# A helical minibinder against an HTH merR-type domain-containing protein

Target sequence: MKKTTLSNSYNDFLSQVKVGIREVSDMTGISVRQLRYWEEKKIITSVDPNSAIRKFTLADIKKAILIKELIDDGYSLDGAAAKVEKRLKNINSLMDLIDLKLIEQ

Starting binder: SEEEELEEKKLELVRMLLIIMDEKEKLAEELKNASPDEVKEITEKLKKLISEEKKYAIEYLSIEAEMNPEASEEIQEAIEDILNQ

Predicted structure:
Amino acid sequence: MKKTTLSNSYNDFLSQVKVGIREVSDMTGISVRQLRYWEEKKIITSVDPNSAIRKFTLADIKKAILIKELIDDGYSLDGAAAKVEKRLKNINSLMDLIDLKLIEQ
Amino acid sequence: SEEEELEEKKLELVRMLLIIMDEKEKLAEELKNASPDEVKEITEKLKKLISEEKKYAIEYLSIEAEMNPEASEEIQEAIEDILNQ
Repeated sequence: MKKTTLSNSYNDFLSQVKVGIREVSDMTGISVRQLRYWEEKKIITSVDPNSAIRKFTLADIKKAILIKELIDDGYSLDGAAAKVEKRLKNINSLMDLIDLKLIEQ
Repeated sequence: SEEEELEEKKLELVRMLLIIMDEKEKLAEELKNASPDEVKEITEKLKKLISEEKKYAIEYLSIEAEMNPEASEEIQEAIEDILNQ
């Protein structure tokens, strides 16, 4: 399908904003140690594997926030991660519909 | 300090961007059962949110360039990429 939609533009420029792990910890209340553990488990992904400094995109920060909310509600880490992944896939599908409507205008 | 003020401003921009992401997700959910008139309204709201996202992302990157002169050229290219979308 076409790569020049608004959804593609949205994903591209949001990846330009990168936030360090300390700042993510500060704003989310998730400890640096937990964020590193979630990265090790491949639940979230840092931006540059060649960099010594761990940075995260807005999308990964959002994912971390959603996971923390479910953990606070009593989910296990793995259960929270799976539920958030499904939610994000559903939202991505809806964003594709938005792109189709924006093109029709 | 000036550096601490810039970091605080960057974090506030990230918080604003995350709020916009939440608003876009909410609007996307409304599309599931939207009438044709509602789809038009949701689309206009999304266009406004995307414009605000670009503004805040560029402002964030401008502060990054100020704080990191050694990376300024790379960051300026990122800003230009956003402006050309």

The target, an HTH merR-type domain-containing protein, offers a largely helical site. Helix 1 of the three-helix binder runs across target V19, M27, L58 and I61, past the charged K62 and R87, and on to I91, L94, M95 and I98. Helix 2 reaches target L102, F13, Q16 and V17, and helix 3 also meets F13 and Q16.

Nothing here is measured: all structures and binding effects are computational predictions. Each candidate is built from, and compared with, the best design so far, called the template.

## L18→E + A28→Q

L18→E + A28→Q appears severely detrimental to predicted binding. In the template, binder L18 nestles against target L58 and I61, and A28 touches target L94. The candidate has no reliable docked structure. Burying a carboxylate among aliphatic side chains is a plausible cause, though the two changes are not separated.

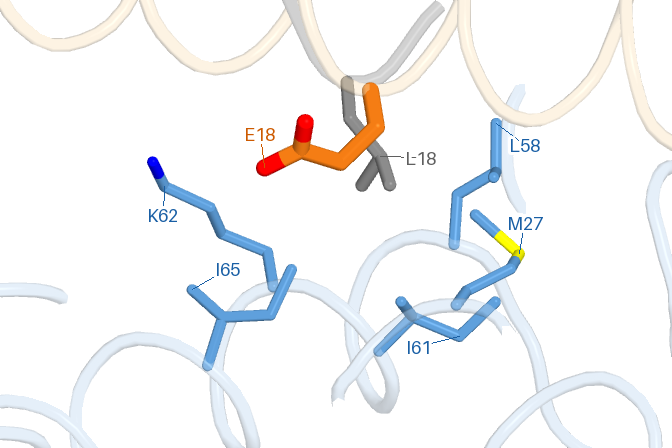
L18→E near target L58, I61 and K62, with the old side chain gray, the new one orange and target residues blue. In every panel, a dashed line is a polar contact in that particular model; the description keeps to bonds found in a majority of the models.

## A57→V + I82→M

The predicted consequence of A57→V + I82→M for complex formation is little difference. On helix 2, valine keeps alanine's contact with target F13 and extends to V17. On helix 3, methionine holds target F13 but lets go of Q16. Small gains and losses may cancel, and the template stays.

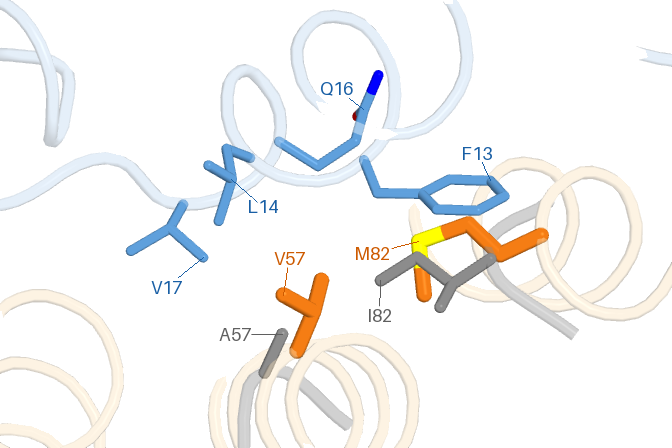
A57→V + I82→M with target F13, Q16 and V17.

## L17→S + D22→E

The modelled interaction between the target and the L17→S + D22→E variant suffers. Binder L17 lies against target V17 and L58, whereas the small, polar serine reaches only L58. D22 forms a salt bridge with target K62, which the longer glutamate merely grazes despite having the same charge. Either loss could matter.

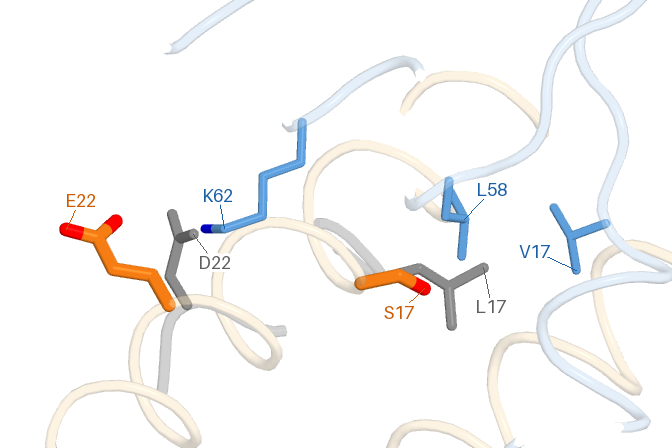
L17→S + D22→E with target V17, L58 and K62.

## L11→Y + L31→A

L11→Y + L31→A appears inconsequential for predicted binding. Tyrosine keeps leucine's contact with target E23 and adds M27. At the far end of helix 1, alanine still touches target I98, suggesting that position 31 does not need leucine's bulk. Neither change is kept.

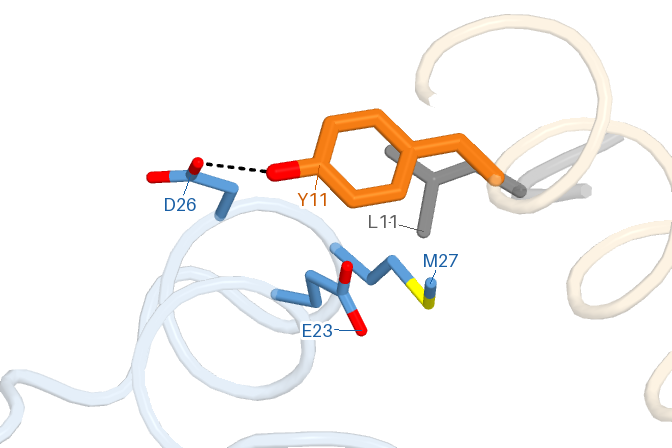
L11→Y beside target E23, D26 and M27.

## L31→N + A78→F + D81→I

For L31→N + A78→F + D81→I, the computed effect on complex formation is negligible. Asparagine stays against target I98. On helix 3, phenylalanine adds target F13 to alanine's Q16 contact, while position 81 goes from brushing target Q16 to brushing S9. Binder E53 gains a hydrogen bond to target Y10, but binder E25 loses its salt bridges to target K62 and R87, perhaps an even trade.

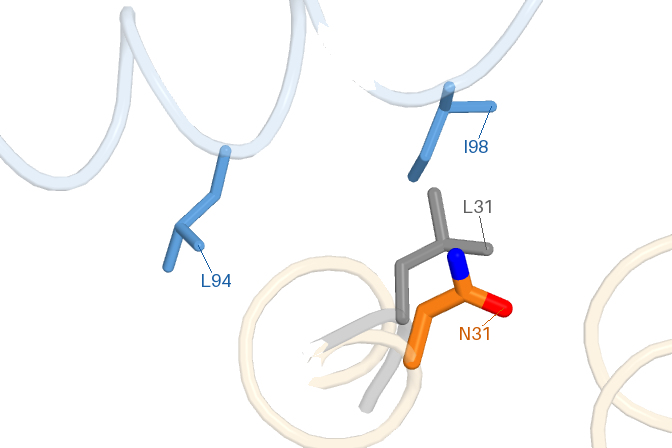
L31→N beside target L94 and I98.

## M21→Q + K32→H

The interaction between the target and the M21→Q + K32→H variant is predicted to weaken. Binder M21 fits against target L58 and K62, while glutamine only skims these and L14. Histidine likewise loosens lysine's contact with target L94, and the bridge from binder E25 to target R87 disappears. Glutamine is close to methionine in size, so its polar amide may be what suits this spot poorly.

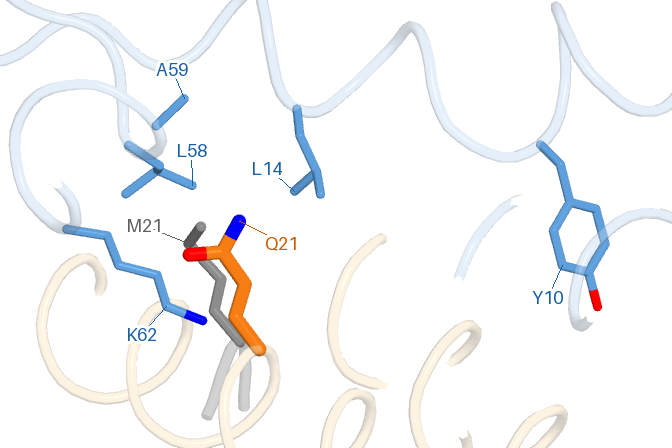
M21→Q among target L14, L58 and K62.

## L18→A + L46→I

L18→A + L46→I appears highly detrimental, with no dependable complex predicted. Alanine removes most of the side chain that meets target L58 and I61, while isoleucine reshapes the helix 2 residue facing target I98. As a second collapse involving L18, this hints that the position needs nonpolar bulk as well as freedom from charge.

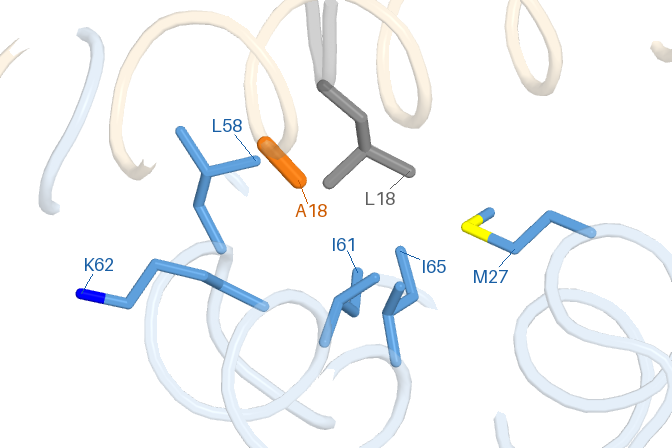
L18→A facing target L58, I61 and K62.

## L11→I + L61→E

The predicted consequence of L11→I + L61→E for complex formation is a large loss. Isoleucine preserves the contact with target E23. Binder L61, on helix 2, rests against target Q16, but glutamate makes only glancing contact with Q16 and V17. That makes L61→E the likelier cause, although the contacts hardly explain so large a drop.

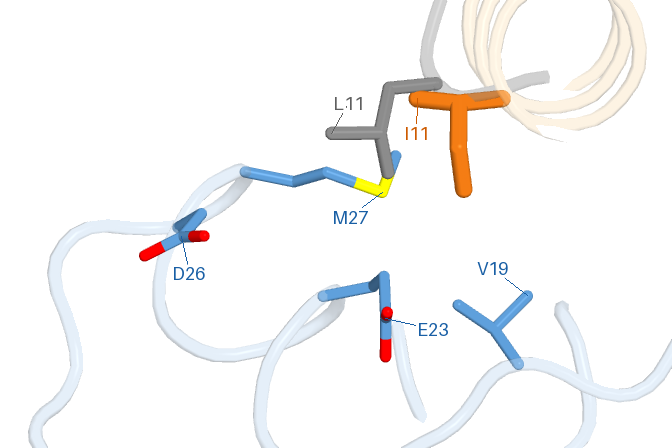
L11→I near target V19, E23 and M27.

## E25→Q + E29→M + L31→E

The modelled interaction between the target and the E25→Q + E29→M + L31→E variant is essentially unaffected. Glutamine keeps target I91 but forfeits the salt bridges to K62 and R87. Methionine loosens position 29's hold on target L94, and E31 exchanges contact with target I98 for a salt bridge to K101. The new pairing may compensate, or these bridges may simply contribute little. The template stays.

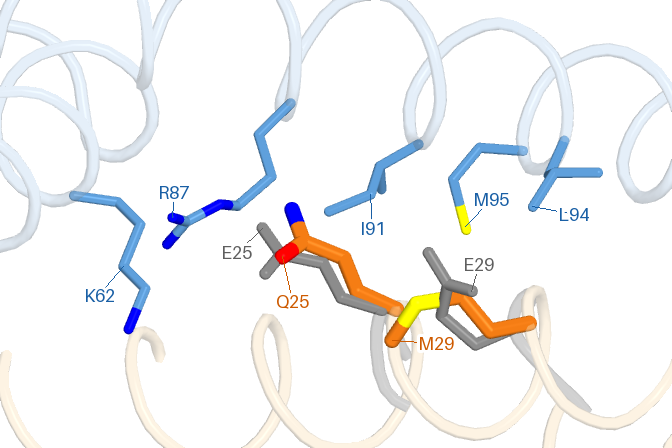
E25→Q + E29→M with target K62, R87, I91 and L94.

## K40→I + E53→R + L61→A

K40→I + E53→R + L61→A appears strongly detrimental to predicted binding. The binder shifts on the target, and position 40 loses its faint contact with target Q105. Arginine at 53 meets target Y10 and L14 instead of F13, while alanine at 61 meets target F13 instead of Q16. L61 is again replaced in a large loss, suggesting that it helps seat helix 2, though the other changes may contribute.

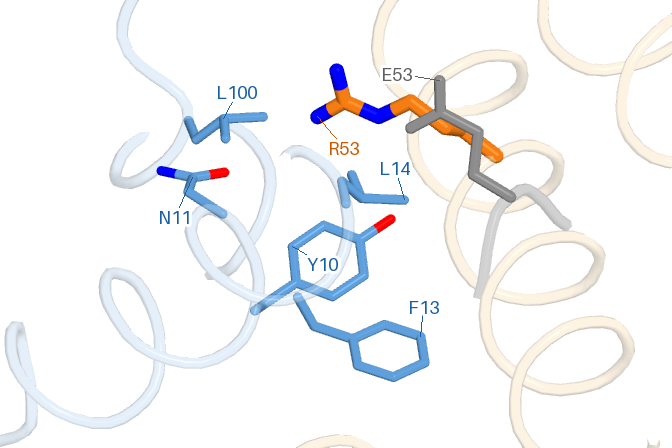
E53→R near target Y10, F13 and L14.

## L31→A + K32→Q + L46→I

For L31→A + K32→Q + L46→I, the predicted result is a gain in complex formation. Alanine largely withdraws from target I98. Glutamine retains lysine's contact with target L94 and adds a hydrogen bond to N90, while isoleucine spans target M95 as well as I98. An unfavorable approach between binder E7 and target E23 also disappears.

The new contacts at 32 and 46 are plausible contributors, but neither is isolated. Tolerance of I46 here points to L18→A as the cause of the earlier collapse. This candidate becomes the template.

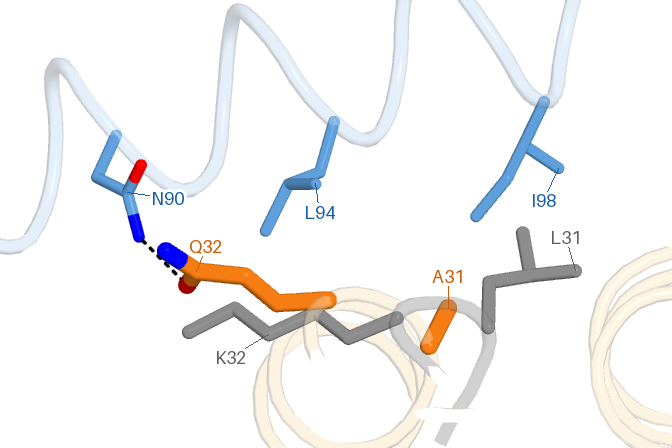
K32→Q + L31→A with target N90, L94 and I98.

## L11→Y + V14→E

The computed interaction between the target and the L11→Y + V14→E variant suffers. Tyrosine touches target E23 and M27, as leucine does in this template. Glutamate keeps valine's contact with target V19, but loses M27 and brings a negative charge close to target E23. Since L11→Y was tolerated earlier, repulsion and lost nonpolar contact at 14 are the likelier explanation.

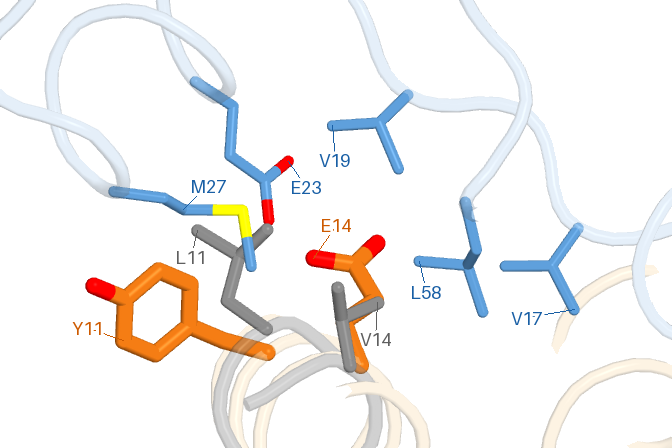
V14→E + L11→Y with target V19, E23 and M27.

## E25→D + I50→T

E25→D + I50→T appears beneficial to predicted binding. In the template, E25 touches target K62 and I91 without a salt bridge. The shorter aspartate keeps I91 and bridges to K62, while binder D22 loses its own bridge to that lysine. On helix 2, threonine retains target F13 but gives up isoleucine's contact with Y10.

Binder M21 and K24 also regain target K62 and Y10, respectively, so the gain may reflect a better seating of helix 1. Both changes enter the template.

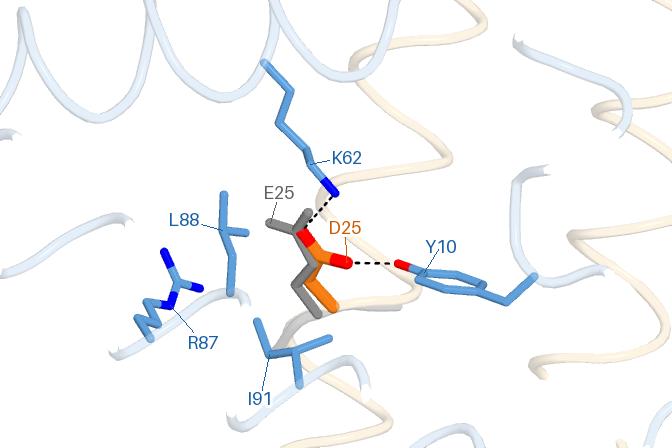
E25→D near target K62, R87 and I91.

## L18→K + A78→L + Q85→Y

The predicted consequence of L18→K + A78→L + Q85→Y for complex formation is a severe loss, with no trustworthy binding mode. In the template, L18 meets target L58, I61 and K62, A78 meets target Q16, and the terminal Q85 lightly touches target S9 and F13. Lysine at 18 would put a positive charge into a nonpolar patch beside target K62. It is the main suspect, given the other L18 replacements.

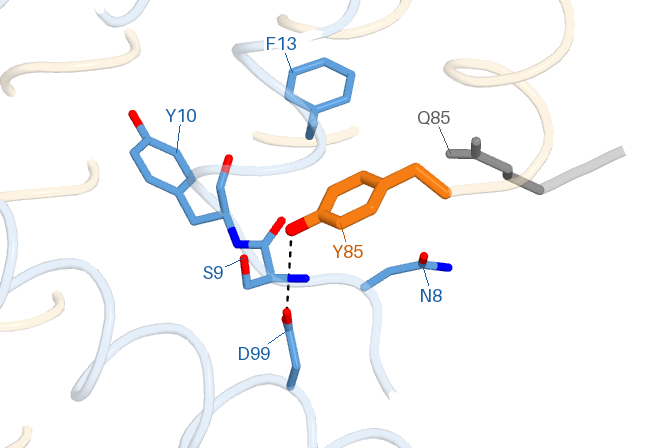
Q85→Y near target S9, Y10 and F13.

## A28→L + A31→I

The interaction between the target and the A28→L + A31→I variant is predicted to be about unchanged. Leucine adds target Y10 and I91 to alanine's M95 contact, and isoleucine restores a firm contact with target I98, while binder K24 loses target M95. There is apparently room for larger nonpolar side chains here, but little reward. The alanines stay.

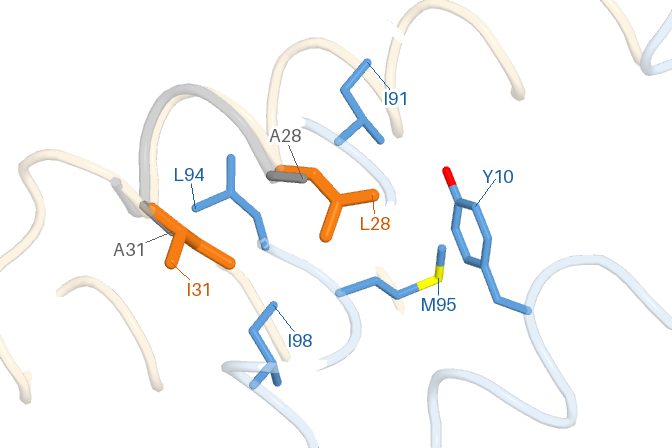
A28→L + A31→I with target Y10, I91, M95 and I98.

## D25→E + E29→Y + A57→L

D25→E + E29→Y + A57→L appears markedly detrimental to predicted binding. Glutamate keeps target I91 and the K62 bridge, and adds a hydrogen bond to Y10. Tyrosine retains target I91 but loses E29's salt bridge to R87. Leucine at 57 adds target Q16 to F13, while binder T50 loses F13.

Because earlier templates carry E25, suspicion falls on the bulkier residues. Leucine may crowd helix 2 where alanine and valine fit, but the contacts do not settle this.

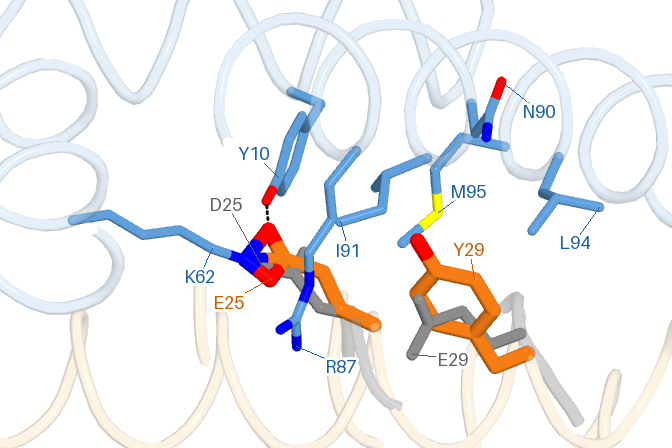
D25→E + E29→Y with target Y10, K62, R87 and I91.

## A57→V + Y60→F

For A57→V + Y60→F, the computed outcome is a gain in complex formation. Valine again adds target V17 to the F13 contact. Phenylalanine stays against target V17 but lacks the hydroxyl that lets tyrosine hydrogen-bond to the backbone of target K18.

That bond is apparently dispensable, and a more continuous nonpolar surface around V17 may explain the gain. A57→V made no net difference when paired with I82→M, so either F60 or the new context may matter. Both changes are kept.

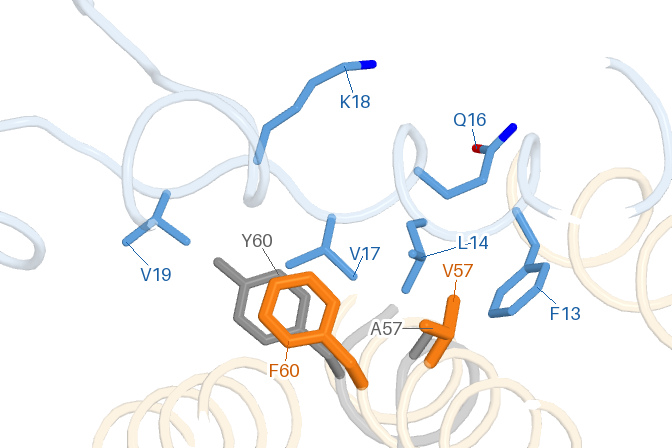
A57→V + Y60→F with target F13, V17 and K18.

## The best design

The best design carries E25→D + L31→A + K32→Q + L46→I + I50→T + A57→V + Y60→F. It is predicted to bind far better than the starting binder, with a confidently modelled interface in which binder T50 now hydrogen-bonds to target Y10.

Final binder: SEEEELEEKKLELVRMLLIIMDEKDKLAEEAQNASPDEVKEITEKIKKLTSEEKKYVIEFLSIEAEMNPEASEEIQEAIEDILNQ

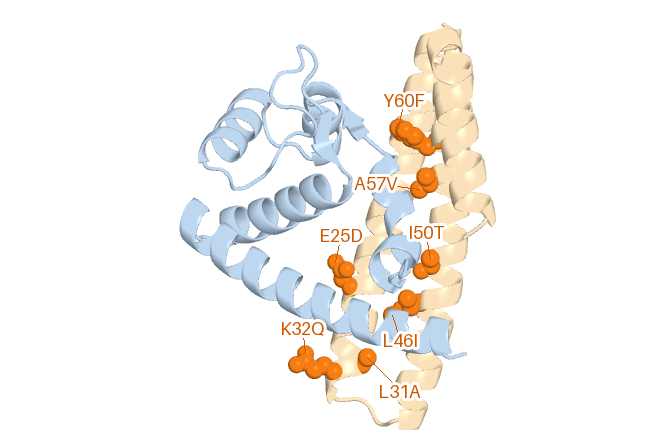
The whole final complex, with the target pale blue, the binder pale orange and side chains that differ from the start as orange spheres.

## What this target wants from a binder

The predictions favor a nonpolar stripe along binder helix 1. L18, against target L58, I61 and K62, has the strongest support: every candidate placing glutamate, alanine or lysine there loses its modelled complex. V14, L17 and M21 extend the stripe over target V19, M27 and L58, and candidates with polar replacements fare worse.

On helix 2, they favor I46 against target M95 and I98, the compact T50 and V57 around target F13, F60 against target V17, and L61 against target Q16. The favored polar partners are binder D25 for target K62, E29 for target R87 and Q32 for target N90. Binder positions 11 and 31 look more permissive.

The predictions argue against charging or shrinking binder positions 18 and 61, placing an acid at 14 near target E23, and combining bulky residues at 29 and 57. Extra contacts alone often bring no predicted gain. Since all changes come in combinations, each single-position preference remains an inference.